User: What surface does this nanobody cover on its target, a bacterial gamma carbonic anhydrase family protein?

Target: MNDTLILPFGETRPRLDPTAFVAPGAVVVGDVTLGPESSLWFGAVVRGDEHPVVIGARTNIQDLTVCHETSWIGPLTIGDDVTVGHRAILHGCTIGDRCMIGMGAILLDGCEIGAESIVAAGAVVPERMIVPPRSLVAGVPAVVKRALTESDLKRITKAAKHYVERARVYAHFLK

Starting nanobody: DVQLQASGGGSVQAGGSLRLSCVASQNISDFALTGWYRQVPGSQRERVALIVRDTPKYAGSVEGRFTISRDNAKNSIYLQMNNLKPEDSAVYYCRAFDGTSYWGQGTQVTVSS

A model of the two together, with the target as the first chain:
């Protein structure tokens, strides 16, 4: 059996850039756009059956992360150079460029993560919360804790770059 | 190759309005995402307003003041900017994205107090 499922929903089909990596066990359904050098890791689920899911370039969606949206809220958008940690839930939110979403974080409908921000591991970002750019956001419910430092920004850049390279290794290995 | 031509920038006093235009060389209905970004010197480019398929989305800082629209017949995307503030001063870039990003050359918006 094929462990990776790339499925249409009605007349919409996923549009996956040829340079993107989609790991075995990932599921991609419907109106999903995945940009160049981006990656979906083992067991990730991206389901664009209510609204579009648009994922930019060099963005990694790590193992077991779920991306979905609510019909009356709107699309899920994830920018360029974003790292989304393991087992996150991204639901109907907007994530700016160069963000890091910690493992186990839950981003609820209508929330906005401004560019160059970090959502701490395990955080629950409430519906419609607007996180300004360059923010560290943490907790349950999440709150803005502080501005990011230059060291934090370097962490984000390094993580995205690392996953671009790791995806190339896996793409070659799994041929 | 897709080319985008941005125009409509200029200088205006706070509280004023401007309308930005971006004309694409190809059918803009083919893109998953079209819209506007802005950049101030020393910062990275930031989202202002997007149309994702047919749904507009706005940065919190401009919601209620800016309106994005699209005219498929003219292959054009517009940004109506009302009640402009000095912090809206930036170079505005249009973008079209179908898995590959295409950027306009930018148009300067300057809002004086």
């Amino acid at each position: 059996m094929n462990d990776t499922l790339i499925l249409p929903f009605g007349e919409t089909r996923p549009r996956l850039d040829p340079t993107a990596f989609v790991a075995p066990g990932a599921v991609v359904v419907g109106d999903v756009t995945l940009g160049p050098e981006s990656s979906l890791w083992f067991g990730a689920v991206v389901r664009g059956d209510e609204h579009p899911v648009v994922i930019g370039a060099r963005t990694n969606i790590q193992d077991l992360t779920v991306c979905h949206e609510t019909s009356w809220i709107g699309p899920l958008t994830i920018g360029d150079d974003v790292t989304v940690g393991h087992r996150a839930i991204l639901h109907g939110c907007t994530i700016g460029d160069r963000c890091m979403i910690g493992m186990g974080a839950i981003l609820l409908d209508g929330c906005e993560i401004g560019a160059e921000s970090i959502v701490a591991a395990g955080a629950v970002v409430p519906e419609r919360m607007i996180v300004p750019p360059r923010s560290l956001v943490a907790g349950v419910p999440a709150v803005v804790k502080r501005a990011l430092t230059e060291s934090d920004l370097k962490r984000i850049t390094k993580a995205a770059k690392h996953y671009v390279e790791r995806a190339r290794v896996y793409a070659h290995f799994l041929k | 190759d897709v080319q985008l031509q941005a125009s409509g920038g200029g200088s205006v006093q706070a509280g004023g309005s401007l309308r930005l235009s971006c004309v694409a060389s190809q059918n803009i209905s083919d893109f998953a995402l079209t819209g506007w970004y802005r950049q101030v010197p020393g910062s990275q480019r930031e989202r202002v307003a997007l149309i994702v398929r047919d749904t507009p989305k706005y940065a919190g800082s401009v919601e209620g003041r800016f309106t994005i629209s699209r005219d498929n017949a003219k292959n054009s995307i517009y940004l109506q900017m009302n009640n402009l503030k000095p912090e809206d001063s930036a170079v505005y870039y249009c973008r079209a994205f179908d898995g590959t990003s295409y950027w306009g050359q930018g148009t300067q918006v300057t809002v004086s107090s």

Model: It covers a patch of strands and adjoining loops. Target T33, P52, V54, P75 and T77 form an uncharged surface, bordered by charged residues such as R15, D31 and D80. The nanobody meets it with all three CDR loops, while its framework reaches target T94, R98, E112 and E116. Numbering runs sequentially along each chain, with no antibody scheme. Every structure and binding outcome here is computed rather than measured.

User: Suppose someone swaps V52->P + G99->S into the nanobody. Is that an upgrade for binding?

Model: No, a large predicted downgrade. In the starting design, binder V52 in CDR2 rests against target P52, P75 and T77, while binder G99 in CDR3 grazes the surface near target D17. The mutant has no reliable placement on the target. Proline may distort CDR2, but its effect cannot be separated from the serine's. The starting design remains the incumbent, the best so far and the base for each new mutant.

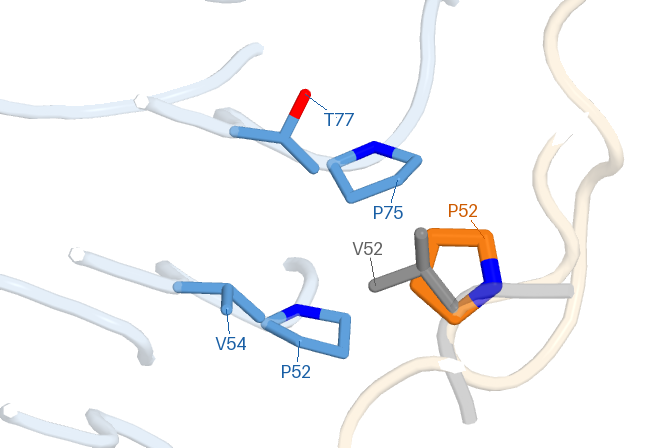
Binder V52->P beside target P52, V54, P75 and T77, with the old side chain gray, the new one orange and target residues blue. Here and below, any dashes link polar atoms that lie close in one sampled model; the discussion ignores those that don't recur across predictions.

User: Which better describes R95->H + D98->Y: stronger than the incumbent, or weaker?

Model: Much weaker, by prediction. Binder R95 forms a salt bridge with target D80, whereas binder D98 only brushes target T33. Histidine is shorter and mostly neutral, so a lost bridge is plausible, though the new contacts are uncertain and the tyrosine may contribute.

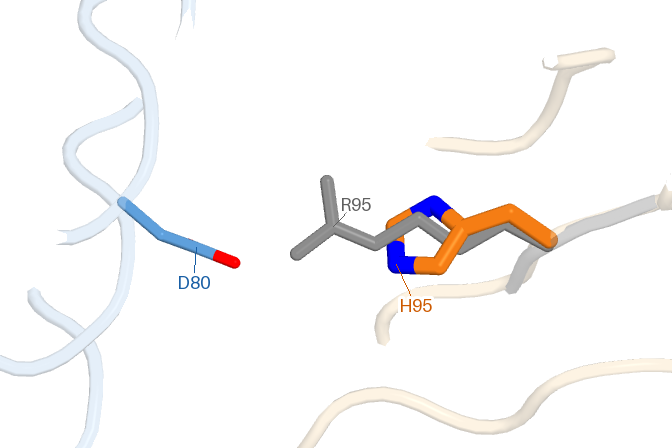
Binder R95->H near target D80, overlaid on the incumbent's pose.

User: Is the R53->T + D98->N mutant a stronger binder?

Model: No, it is modelled as far weaker. Binder R53 pairs with target D31 and lies against target P52, despite the like charge of target R15 nearby. Threonine cannot supply that salt bridge, and asparagine removes the charge at binder position 98. With no dependable complex, either could matter.

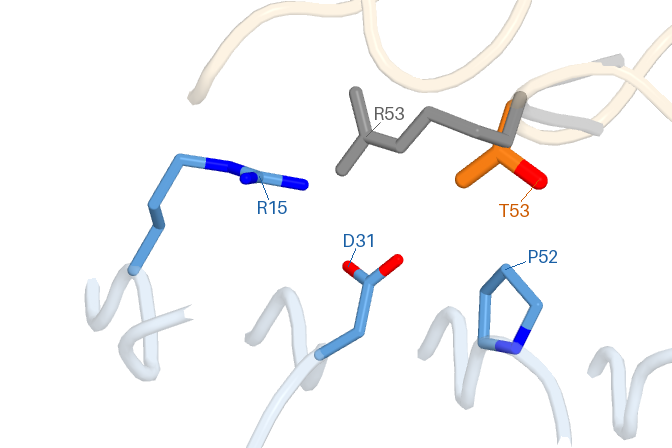
Binder R53->T near target R15, D31 and P52, overlaid on the incumbent's pose.

User: Any binding benefit from L33->Q?

Model: None. It is a major predicted liability. Binder L33 in CDR1 makes only glancing contact with target V54, yet the mutant finds no convincing fit. So light a contact does not explain the loss; perhaps the hydrophobic leucine also supports the loop's shape.

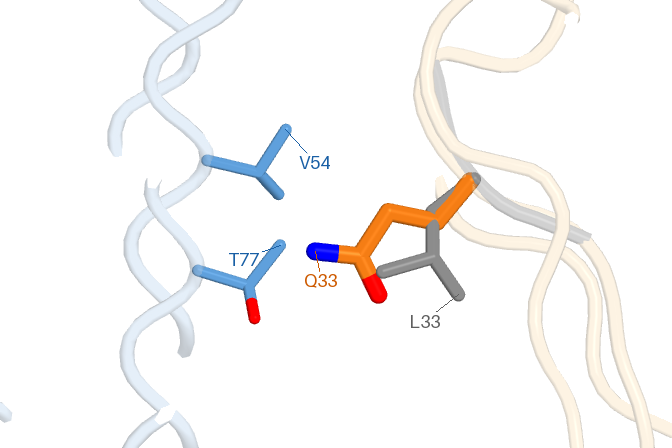
Binder L33->Q near target V54 and T77, overlaid on the incumbent's pose.

User: Would R53->Y + F97->S make the nanobody lose grip on the target?

Model: Yes, its grip is expected to loosen sharply. Binder F97 lies across target T33, V54 and G56, and serine offers much less nonpolar surface. Tyrosine also lacks the charge that binder R53 presents to target D31. Either loss might explain why the mutant cannot be placed with confidence.

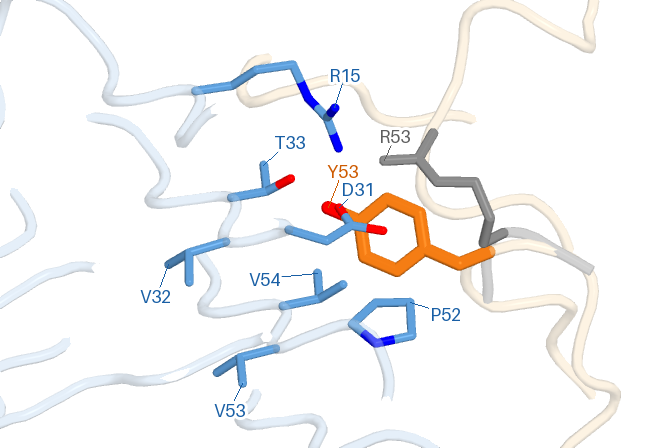
Binder R53->Y amid target residues including R15, D31 and P52, overlaid on the incumbent's pose.

User: What is the expected outcome of A32->V + D98->L relative to the incumbent?

Model: Binding is likely to be severely impaired. Binder A32 sits against target T33, which binder D98 also skims. Valine may crowd that spot, or leucine may suit it less than aspartate does, but the mutant's geometry is too uncertain to decide.

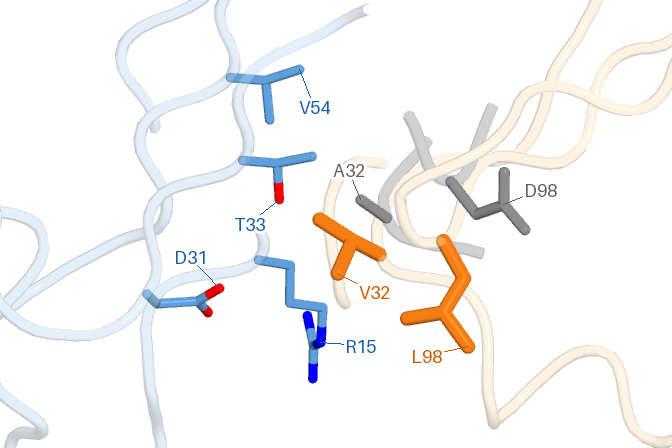
Binder A32->V + D98->L beside target R15, D31, T33 and V54.

User: Suppose R95->I goes in alone. Is that an upgrade?

Model: No, a steep computed downgrade, with no trustworthy binding position. Isoleucine cannot replace the salt bridge from binder R95 to target D80. As a lone replacement, it points directly to the arginine's importance, probably through its charge and reach.

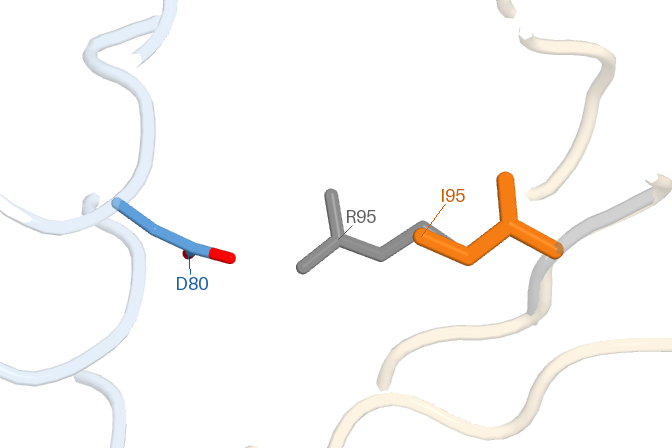
Binder R95->I near target D80, overlaid on the incumbent's pose.

User: Is V52->T stronger or weaker than the incumbent?

Model: Far weaker in the prediction. Threonine has nearly valine's shape but trades a methyl for a hydroxyl. Its contacts are unresolved, but the valine nestles against target P52, P75 and T77, and those proline rings would probably offer a buried hydroxyl little compensation for losing water.

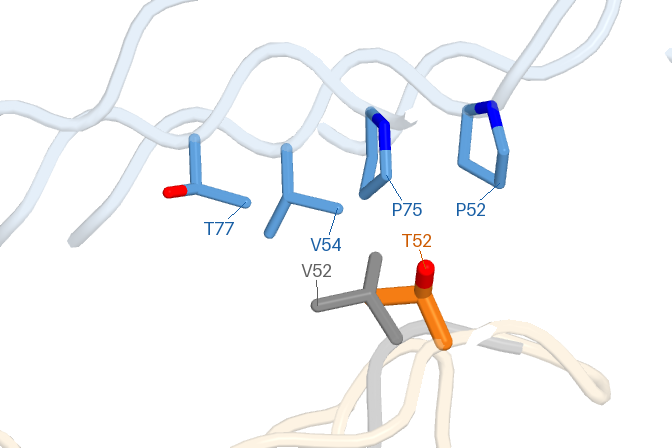
Binder V52->T beside target P52, V54, P75 and T77.

User: Does A32->L + T55->I make a stronger binder?

Model: No, a much weaker one is predicted. Binder A32 contacts target T33, and binder T55 leans on target P75. Both replacements add hydrophobic bulk, and no clear arrangement emerges. One or both sites may lack room.

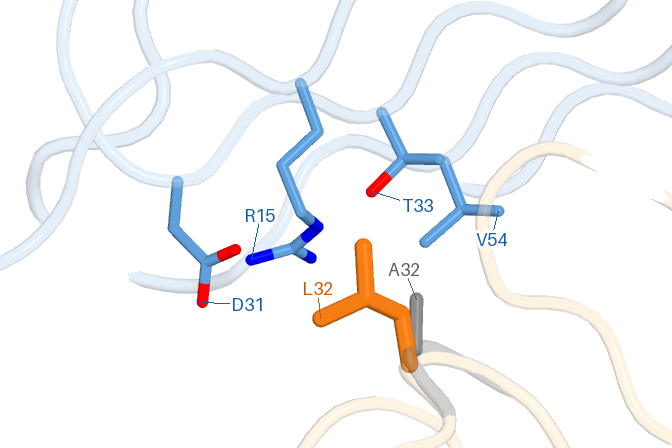
Binder A32->L near target R15, D31, T33 and V54, overlaid on the incumbent's pose.

User: Is there any benefit from R53->N + G99->M?

Model: None; the computed penalty is large. Asparagine gives up the salt bridge to target D31, while methionine adds bulk where glycine skirts target D17, T33, G35 and P36. The new contacts are unknown. Every mutant lacking binder R53 fares badly, although each carries a second replacement.

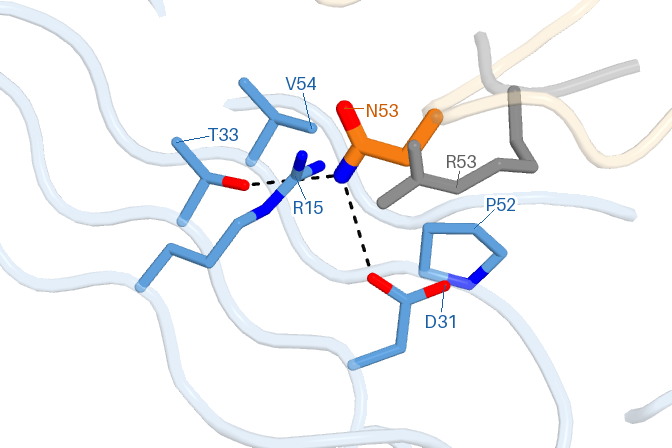
Binder R53->N beside target R15, D31, T33, P52 and V54.

User: Would the A32->K + K57->N mutant lose grip?

Model: Yes, its modelled grip loosens. Binder K57 rests on target P75 and hydrogen-bonds to that residue's backbone and to target T94. Asparagine may fall short of these partners, while lysine at binder position 32 puts a long, charged chain by target T33. The mutant's placement is doubtful, and the starting design is still the incumbent.

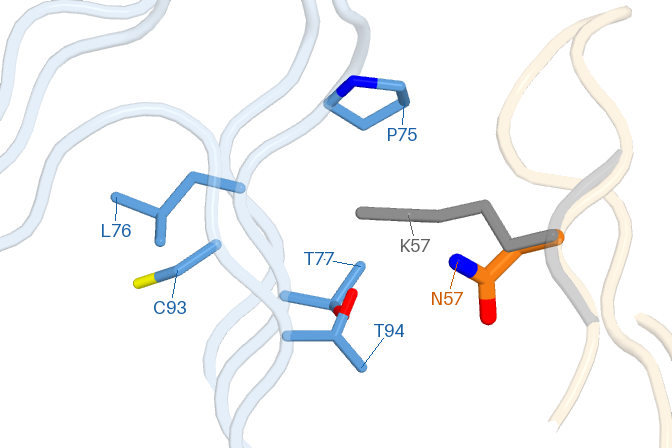
Binder K57->N near target P75, T77 and T94, overlaid on the incumbent's pose.

User: What outcome is expected for G99->N?

Model: Likely improved binding. Where glycine hardly meets the target, asparagine settles against the loop of target R15, L16 and D17. Elsewhere, binder D30 gains a backbone hydrogen bond to target R15 and binder F97 reaches target G35, while binder G60 loses its backbone hydrogen bond to target E112. Fuller contact with the polar loop may outweigh that loss. This mutant becomes the incumbent.

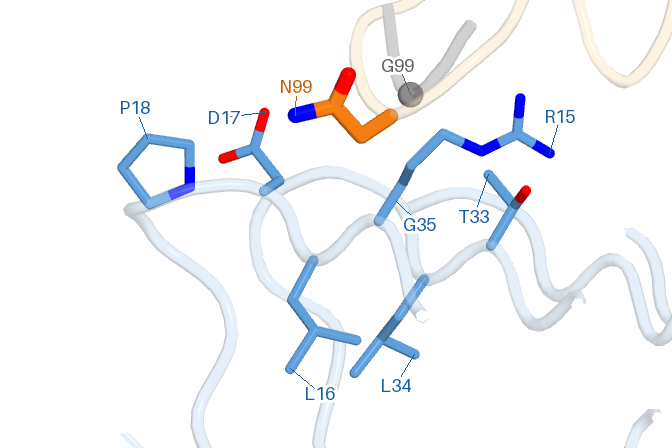
Binder G99->N beside target residues including R15, L16 and D17.

User: Suppose F97->M is added. Is that an upgrade?

Model: Yes, a predicted upgrade. Phenylalanine presses on target T33, G35, V54, I55 and G56, which methionine touches only lightly. Binder A32 gains contact with target V54 and binder N99 hydrogen-bonds to the backbone of target L16, while binder K57 loses its bond to the backbone of target P75. A slimmer, flexible side chain may let its neighbours seat better. The incumbent now carries G99->N + F97->M.

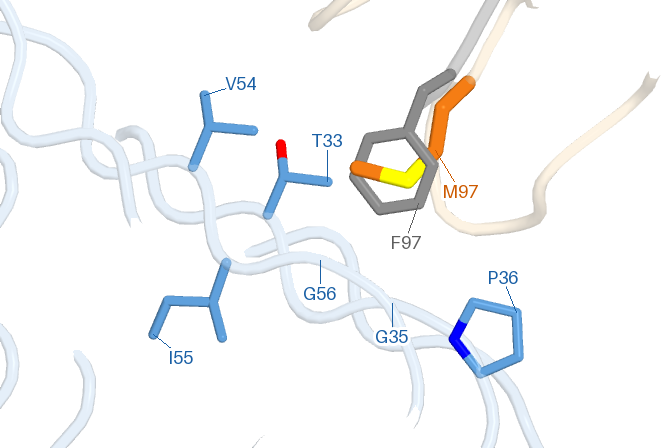
Binder F97->M beside target T33, G35, P36, V54, I55 and G56.

User: Which describes K57->N + N99->G: stronger than that incumbent, or weaker?

Model: Stronger, as modelled. Binder position 57 gives up its hydrogen bond to target T94 and just grazes target T77. The restored glycine loses the close fit on target R15, L16 and D17, including the backbone bond. Binder M97 now sits firmly on target T33, but binder A32 and V52 draw away from target V54. These contacts, mostly losses, do not explain the gain, and neither replacement can take sole credit. Both carry forward, so the incumbent differs from the start by K57->N + F97->M.

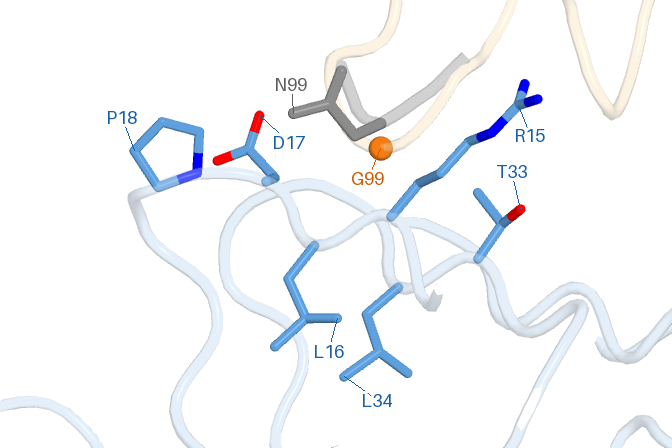
Binder N99->G beside target residues including R15, L16, D17 and T33.

User: Is the R95->F mutant a stronger binder?

Model: No, it is predicted to be far weaker, and the incumbent stands. Binder R95 still pairs with target D80, and with phenylalanine there is no credible complex. An aromatic ring fails as isoleucine does, suggesting that bulk cannot substitute for the charge.

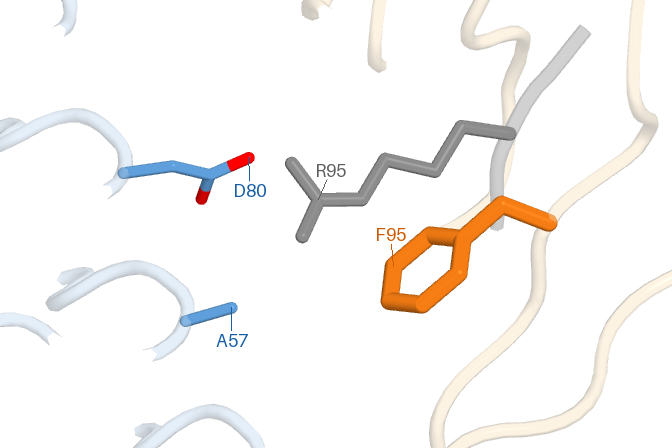
Binder R95->F beside target A57 and D80.

User: Any binding benefit from A32->H + D98->S?

Model: None. It is a serious liability in the model, so neither replacement is kept. Binder A32 abuts target T33, and binder D98 lightly touches target R15 and T33. Histidine may be too large, and serine removes a negative charge near that arginine, but no firm placement distinguishes these explanations.

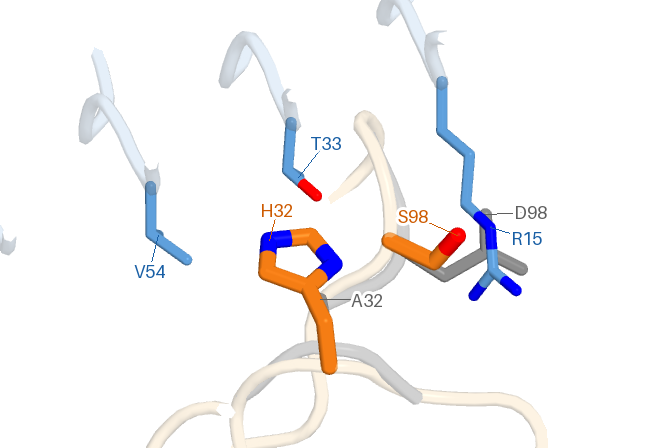
Binder A32->H + D98->S near target R15, T33 and V54, overlaid on the incumbent's pose.

User: Would N57->Q + T100->V loosen the nanobody's grip?

Model: No, its grip is predicted to tighten. Glutamine, one methylene longer, hydrogen-bonds to target T77, which asparagine scarcely reaches. Valine gives up the hydrogen bond from binder T100 to target D17 and only brushes target D17 and P18. Meanwhile, binder D98 gains a salt bridge with target R15. The new polar pairings may outweigh the lost one, though the replacements' separate effects are unknown. Both enter the incumbent.

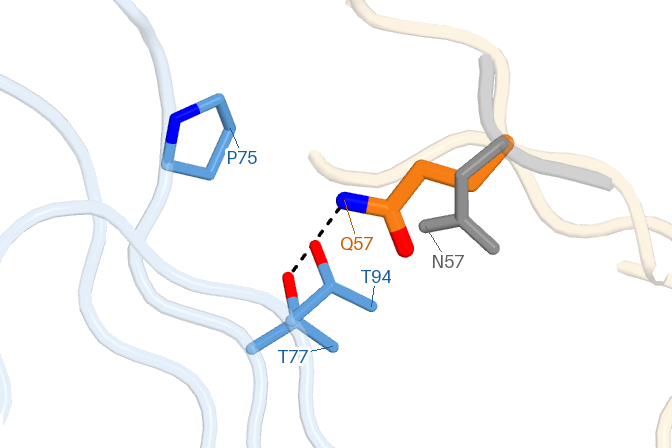
Binder N57->Q beside target P75, T77 and T94.

User: Which design is best overall?

Model: The one carrying K57->Q + F97->M + T100->V relative to the start, with glycine back at position 99. Its predicted binding is far better than the starting design's, and its interface is modelled with confidence.

Final nanobody: DVQLQASGGGSVQAGGSLRLSCVASQNISDFALTGWYRQVPGSQRERVALIVRDTPQYAGSVEGRFTISRDNAKNSIYLQMNNLKPEDSAVYYCRAMDGVSYWGQGTQVTVSS

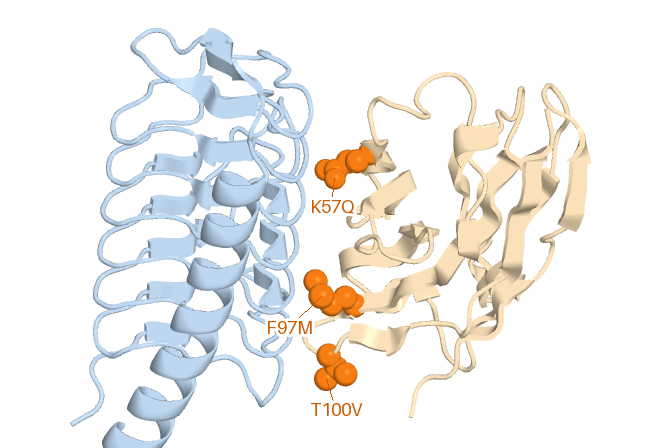
The whole final complex, with the target pale blue, the binder pale orange and side chains that differ from the start as orange spheres.

User: What does this target want from a binder?

Model: The predictions favor modest nonpolar side chains on the uncharged patch, with complementary charges around it. Binder R95 pairs with target D80, binder R53 with target D31, and binder D98 with target R15. The case for R95 is clearest, since the other two change only alongside additional replacements.

On the patch, they favor binder A32 and flexible M97 against target T33, binder L33 against target V54, and binder V52 and T55 against target P75. Methionine outperforms phenylalanine at binder position 97, so more direct packing is not always better. Binder Q57 has the reach to hydrogen-bond with target T77, though its gain comes jointly with V100. Both glycine and asparagine at binder position 99 appear in improved designs, so that choice may depend on its surroundings.

The predictions argue against hydrophobic substitutes for binder R95 and polar ones for binder L33 or V52, even when the shape barely changes. Enlarging binder A32 also looks unfavorable, although that evidence comes entirely from paired replacements.